Researcher: How does a binder hold a helical surface where acidic side chains, which are costly to take out of water, lie among small polar and hydrophobic ones? The target is a cysteine rich repeat domain protein from Cyanophyceae, and the design is an 88-residue minibinder.

Target sequence: MKILAKAIRWTSLISFPVFLLTIPNHAALAGDIGSCAESLIVDGVSKSAAAIACADALQPNDLSSCVADIKESTNIKGEDALQACYRVRRPDELANCVIDLSSGLAAEKSTMALDNCRRSLLPDRYAECTLDLTETAQIPPEEAMKSCIAAEFYPSKQDPETK

Starting binder: GPSPEEEKKIKKDLKKLFEFAEKKFDDKEELDNFKHFATGFTRYAVMRGKTSDELLYEPVFQERVELLLGDKPEVKEYFIKYLEKHLN

Structure prediction before any mutation:
Amino acid sequence: MKILAKAIRWTSLISFPVFLLTIPNHAALAGDIGSCAESLIVDGVSKSAAAIACADALQPNDLSSCVADIKESTNIKGEDALQACYRVRRPDELANCVIDLSSGLAAEKSTMALDNCRRSLLPDRYAECTLDLTETAQIPPEEAMKSCIAAEFYPSKQDPETK
Amino acid sequence: GPSPEEEKKIKKDLKKLFEFAEKKFDDKEELDNFKHFATGFTRYAVMRGKTSDELLYEPVFQERVELLLGDKPEVKEYFIKYLEKHLN
């Protein structure tokens, strides 16, 4: 009599704890990873690509901020910005580099800036090099970009390890 | 660089510029192109420590302003005044 009624309430309470255990996991996914995915979707990234990229990112908010900054400040598509921001060491410097070169160079060079900024190990330095060559030495933008990226891949003959 | 209070004012005034510009554009894609340009140039100028005088005389700025705002002189004037207010 009373055991069956108590068993039904215990069954409901057991379901309650299982539901509560899933809520913390859902809240964790809605934290940094969830905010990252929402931001990417707003920027025009597909739901599936946003979920994968944010779940795989070491710093999800750094990834989404990189894409948002580029999307807000250039005509680069959100998916192209994602490809560049994804798994780079310095997403904030990448975004700064792309914005600086897209804004500061003659003619629209956003695609070329995106590709070269992504190749650079030091995007802030690369942007400074490129802008200084164009602004101070009057070197054409494409030549400046090539020279600054080449300088990164041809280290000094006095390699720091050999001192 | 600008203080956090100066950055907040820069962003607030940029939003006001965009509210004004929305009244002057018929095409959403053209409006969005202007918004991205204005956001990118403002951020570039702040990050590089440029004054408004330096920025306004750059060929890149002059070319882009003519391309995006050549038929919208009221938006152009507002944008230049916005830059003069925040970059000097």

Modeller: The binder meets that surface mainly through its second helix. All structures and binding effects here are computed, not measured.

Researcher: The first trial is R48A. Binder R48, on helix 2, rests against target L131. What happens?

Modeller: Predicted binding is much weaker than for the start. No reliable pose emerges, but alanine is probably too short to reach L131.

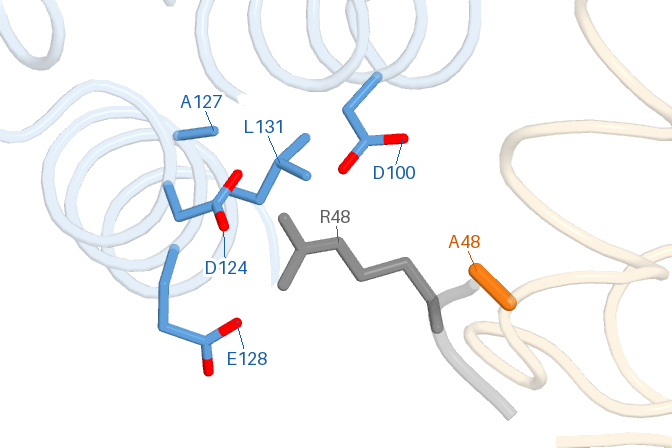
R48A near target E128 and L131, with the old side chain gray, the new one orange and target residues blue. Throughout, dashed lines are the polar contacts of just the one model drawn; the description keeps to bonds found in a majority of the models.

Researcher: And R43K+R48K+K50L? Besides R48, this changes binder R43, which pairs with target D69 and contacts N96 and I99, and binder K50, which pairs with target E135.

Modeller: A large predicted loss against the start. The pose is uncertain, and no single mutation can be blamed.

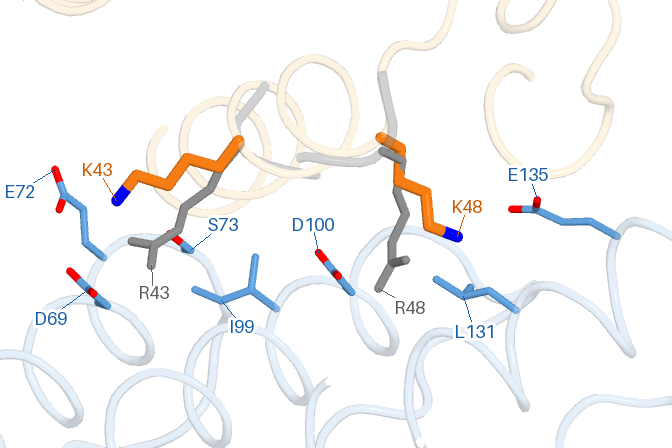
R43K and R48K with target D69, I99, L131 and E135.

Researcher: What about R43K alone, at the position facing target D69, N96 and I99?

Modeller: Predicted affinity is much higher, making this the running best. Lysine keeps the target D69 salt bridge and I99 contact, adds a bridge to E72, and hydrogen-bonds to S73 instead of N96. Its compact charged tip may fit this acidic patch better. The preceding loss therefore seems to involve R48K, K50L or both.

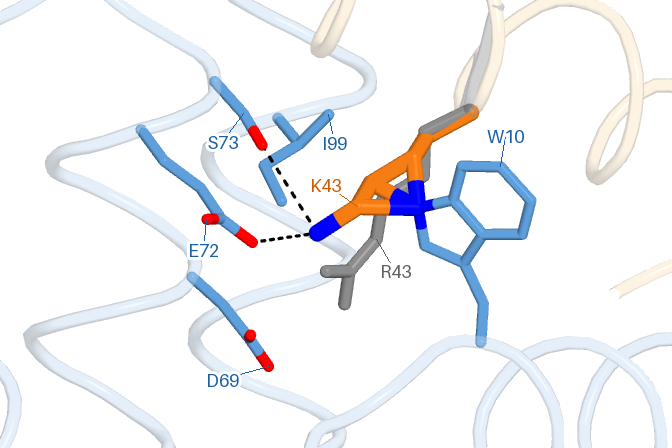
R43K with target D69, E72, S73 and I99.

Researcher: With K43 carried forward, what does F41A do? Binder F41 lies against target S103.

Modeller: It is predicted to weaken binding greatly, and the binder has no dependable placement. Removing the ring, with nothing else changed, may leave the region near S103 poorly supported.

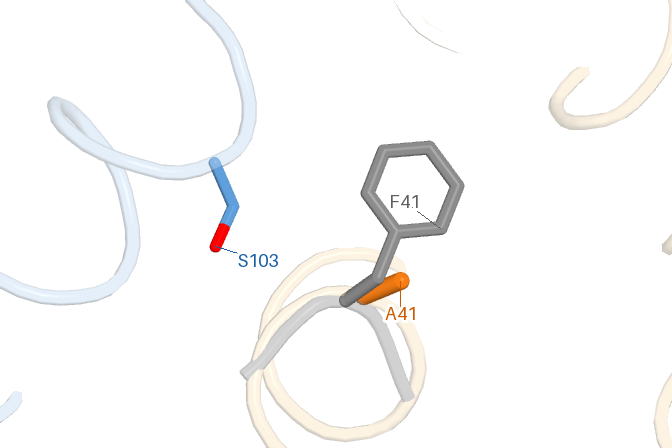
F41A beside target S103.

Researcher: And S3Y, in a binder loop with no lasting target contact?

Modeller: Predicted affinity is far lower, with no clear pose. The contacts do not explain why.

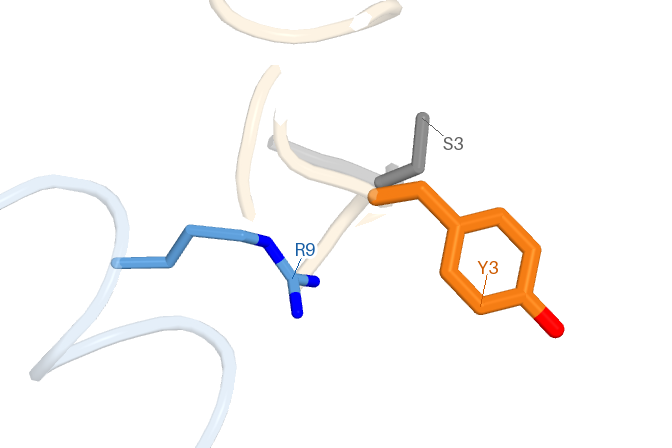
S3Y with target R9.

Researcher: K43I replaces the lysine that meets target D69, E72, S73 and I99. How does it fare?

Modeller: It is predicted to be strongly deleterious. Its contacts are unresolved, but a branched hydrocarbon can supply neither salt bridges nor a side-chain hydrogen bond, which probably accounts for the loss.

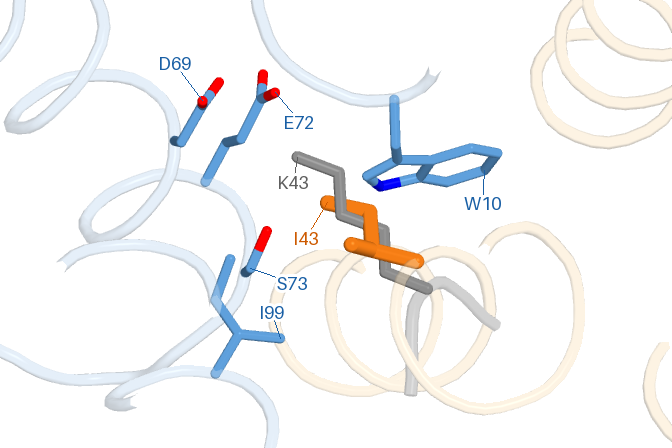
K43I among target D69, E72, S73 and I99.

Researcher: What of R48A in the running best, where binder R48 touches target L131 and also pairs with E135?

Modeller: Again a large predicted loss, without a settled pose. Arginine plausibly does double duty, laying its stem on the leucine and offering its charge to the acid.

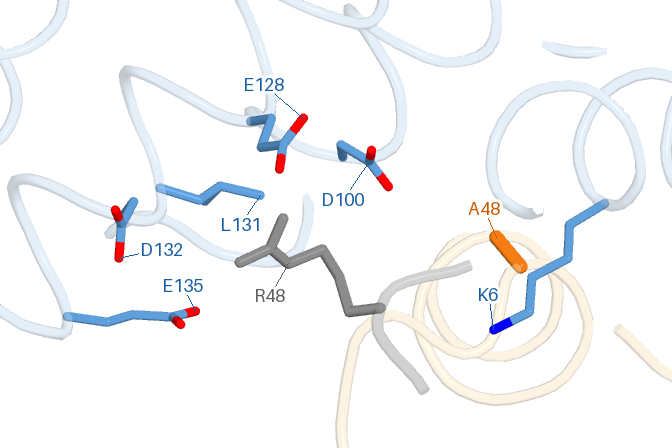
R48A with target L131, D132 and E135.

Researcher: And G1D+E7R+K35Y? Binder G1 and E7 have no stable target partners, while K35 just grazes target E72.

Modeller: Predicted binding is far weaker. No convincing complex forms, and those sparse contacts single out no cause.

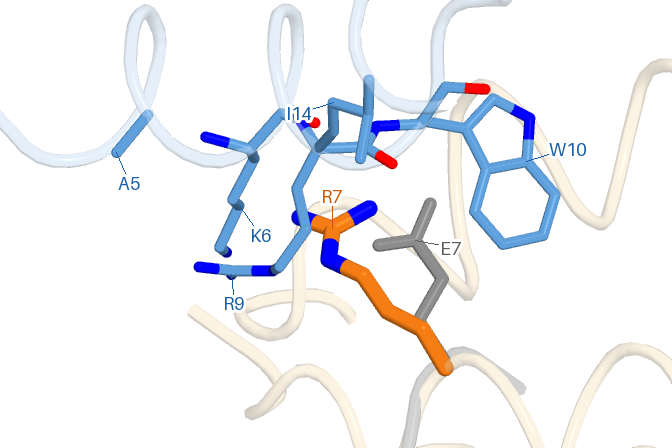
E7R with target K6, R9 and W10.

Researcher: G49D changes a binder loop glycine that makes no consistent target contact. What follows?

Modeller: Much lower predicted affinity, with the pose undetermined. Contacts offer no explanation, though the loop may need glycine's backbone freedom.

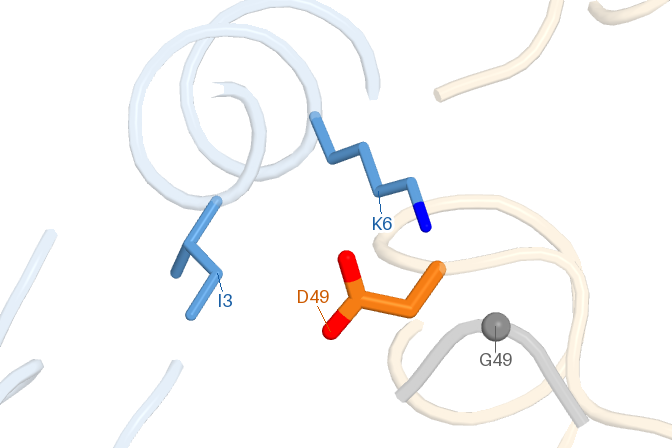
G49D with target I3 and K6.

Researcher: What about G1K+M47W+R48K? Binder G1 has no regular partner, M47 lies on target N96, I99 and D100, and binder R48 meets target L131 and E135.

Modeller: The combination is predicted to weaken binding sharply and yields no trustworthy pose. R48K appears in another losing set, but it is never isolated, and the bulky tryptophan could also be responsible.

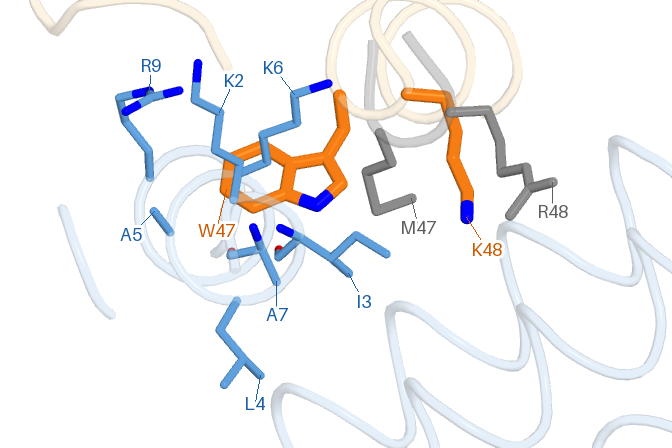
M47W and R48K with target I3, K6 and R9.

Researcher: And G40Q? The backbone of binder G40, in helix 2, hydrogen-bonds to target S103.

Modeller: A large predicted loss, with no reliable geometry. Glycine probably lets the helices approach so closely that glutamine has no room.

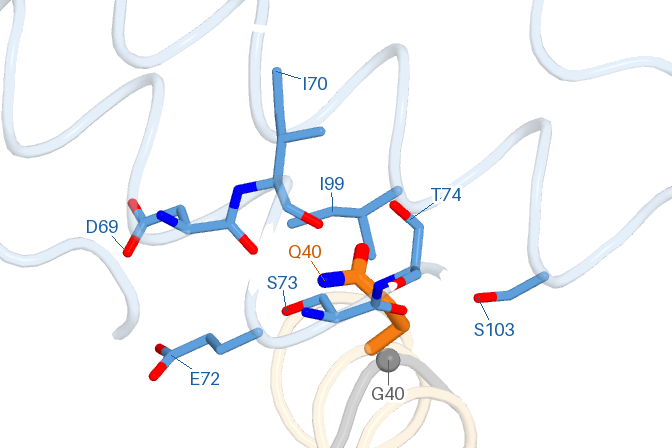
G40Q with target S73, I99 and S103.

Researcher: M47R replaces the methionine lying across target N96, I99 and D100. What is the effect?

Modeller: It is predicted to strengthen binding greatly and joins K43 in the running best. Arginine still packs against target N96 and D100, now with a hydrogen bond to the former and a salt bridge to the latter, though the I99 contact goes. It likely satisfies polar groups that methionine merely covers.

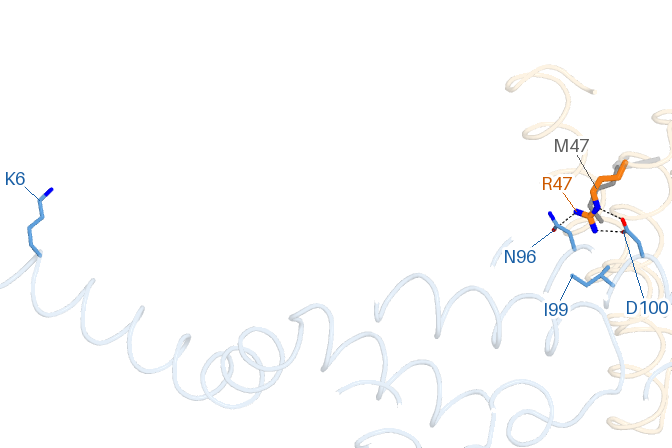
M47R with target N96, I99 and D100.

Researcher: And G40Q+F41S+R48S? Binder G40 and F41 meet target S103, while binder R48 touches target L131 and now bridges to both D132 and E135.

Modeller: Predicted binding is much weaker, and the placement is unclear. That agrees with the single mutations at these positions, although their shares cannot be separated.

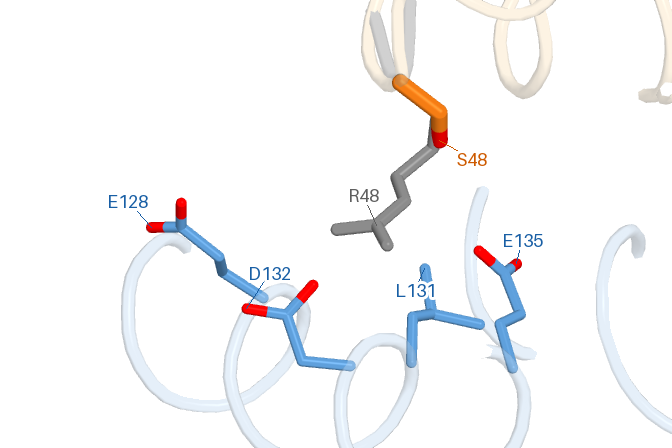
R48S with target L131, D132 and E135.

Researcher: What about F41D+R48V+R64V? Binder F41 and R48 have those same partners, and R64, on helix 4, hydrogen-bonds to the target backbone at S102 and L105.

Modeller: This is predicted to be highly deleterious, with no credible pose. Removing positive charges and adding a negative one probably suits an acidic surface poorly, but the individual effects are unknown.

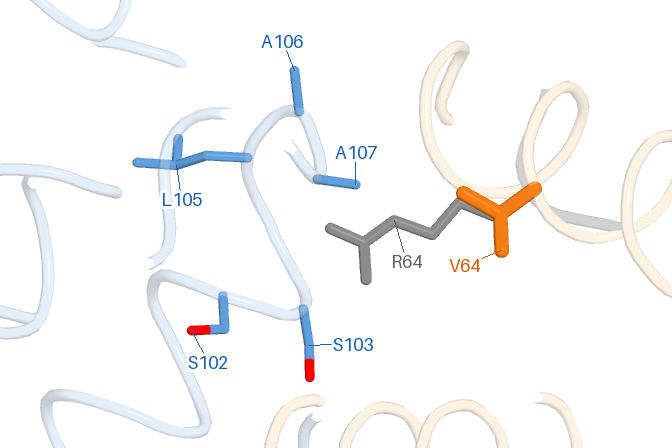
R64V with target S102, S103 and L105.

Researcher: And F41A+Y57S+F61Q? Binder F41 rests on target S103, while binder Y57 and F61 make no persistent target contact.

Modeller: A predicted gain, so all three enter the running best. Binder Q61 hydrogen-bonds to the backbone of target S103, which binder A41 only brushes, and binder V60 loses its contact with target L105. Since F41A alone is a large predicted loss in an earlier background, context appears to matter. The new hydrogen bond may compensate, but no variant isolates it.

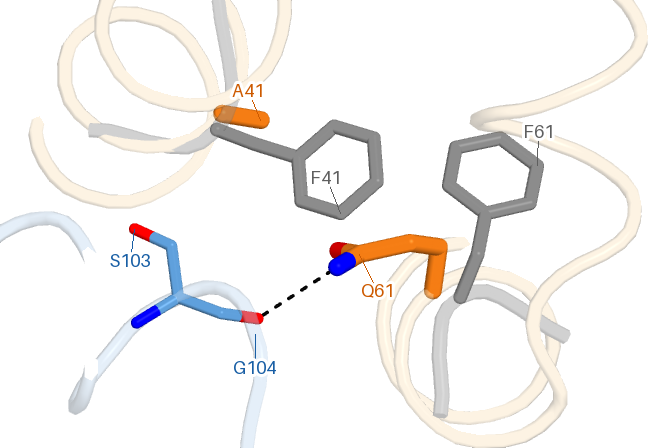
F41A and F61Q with target S103 and G104.

Researcher: R47H replaces the arginine bonded to target N96 and D100. How does it compare?

Modeller: It is predicted to be roughly neutral, so R47 stays. Histidine packs against both target residues and hydrogen-bonds to D100, suggesting that a polar partner for this acid matters more than a full salt bridge.

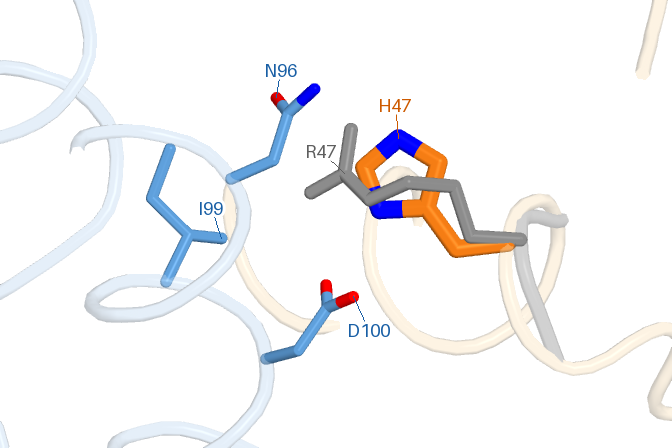
R47H with target N96, I99 and D100.

Researcher: Which design is best overall?

Modeller: The one carrying F41A+R43K+M47R+Y57S+F61Q. Its predicted binding is much stronger than the start's, and its interface is modelled with confidence.

Final binder: GPSPEEEKKIKKDLKKLFEFAEKKFDDKEELDNFKHFATGATKYAVRRGKTSDELLSEPVQQERVELLLGDKPEVKEYFIKYLEKHLN

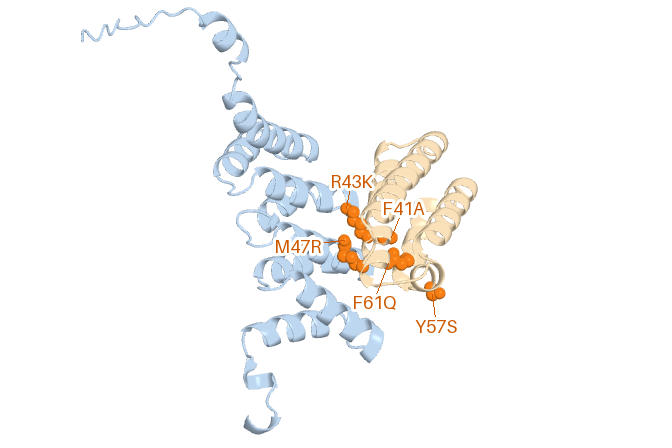
The final complex, with the target pale blue, the binder pale orange and side chains that differ from the start as orange spheres.

Researcher: What does this target want from a binder?

Modeller: The predictions favor a close-fitting helix 2 whose side chains combine packing with polar bonds. That means glycine at binder position 40 against target S103, arginine or histidine at 47 for target D100, and arginine at 48 for target L131, D132 and E135. At 43, lysine is preferred to arginine or isoleucine, although in the final model it keeps only its contacts with target S73 and I99, so salt bridges may not be the whole reason.

Binder H36 and T39 cover the region around target E72, binder Y44 and K50 reach target E135, and binder Q61 and R64 bond to the target backbone around S103. None of these is varied alone, so their individual worth is uncertain.

The predictions argue against bulk at binder position 40, a hydrophobic residue at 43, a short one at 48, aspartate at 49 and trimming F41 by itself. Even a position without steady target contacts, such as binder S3, cannot be assumed free to change.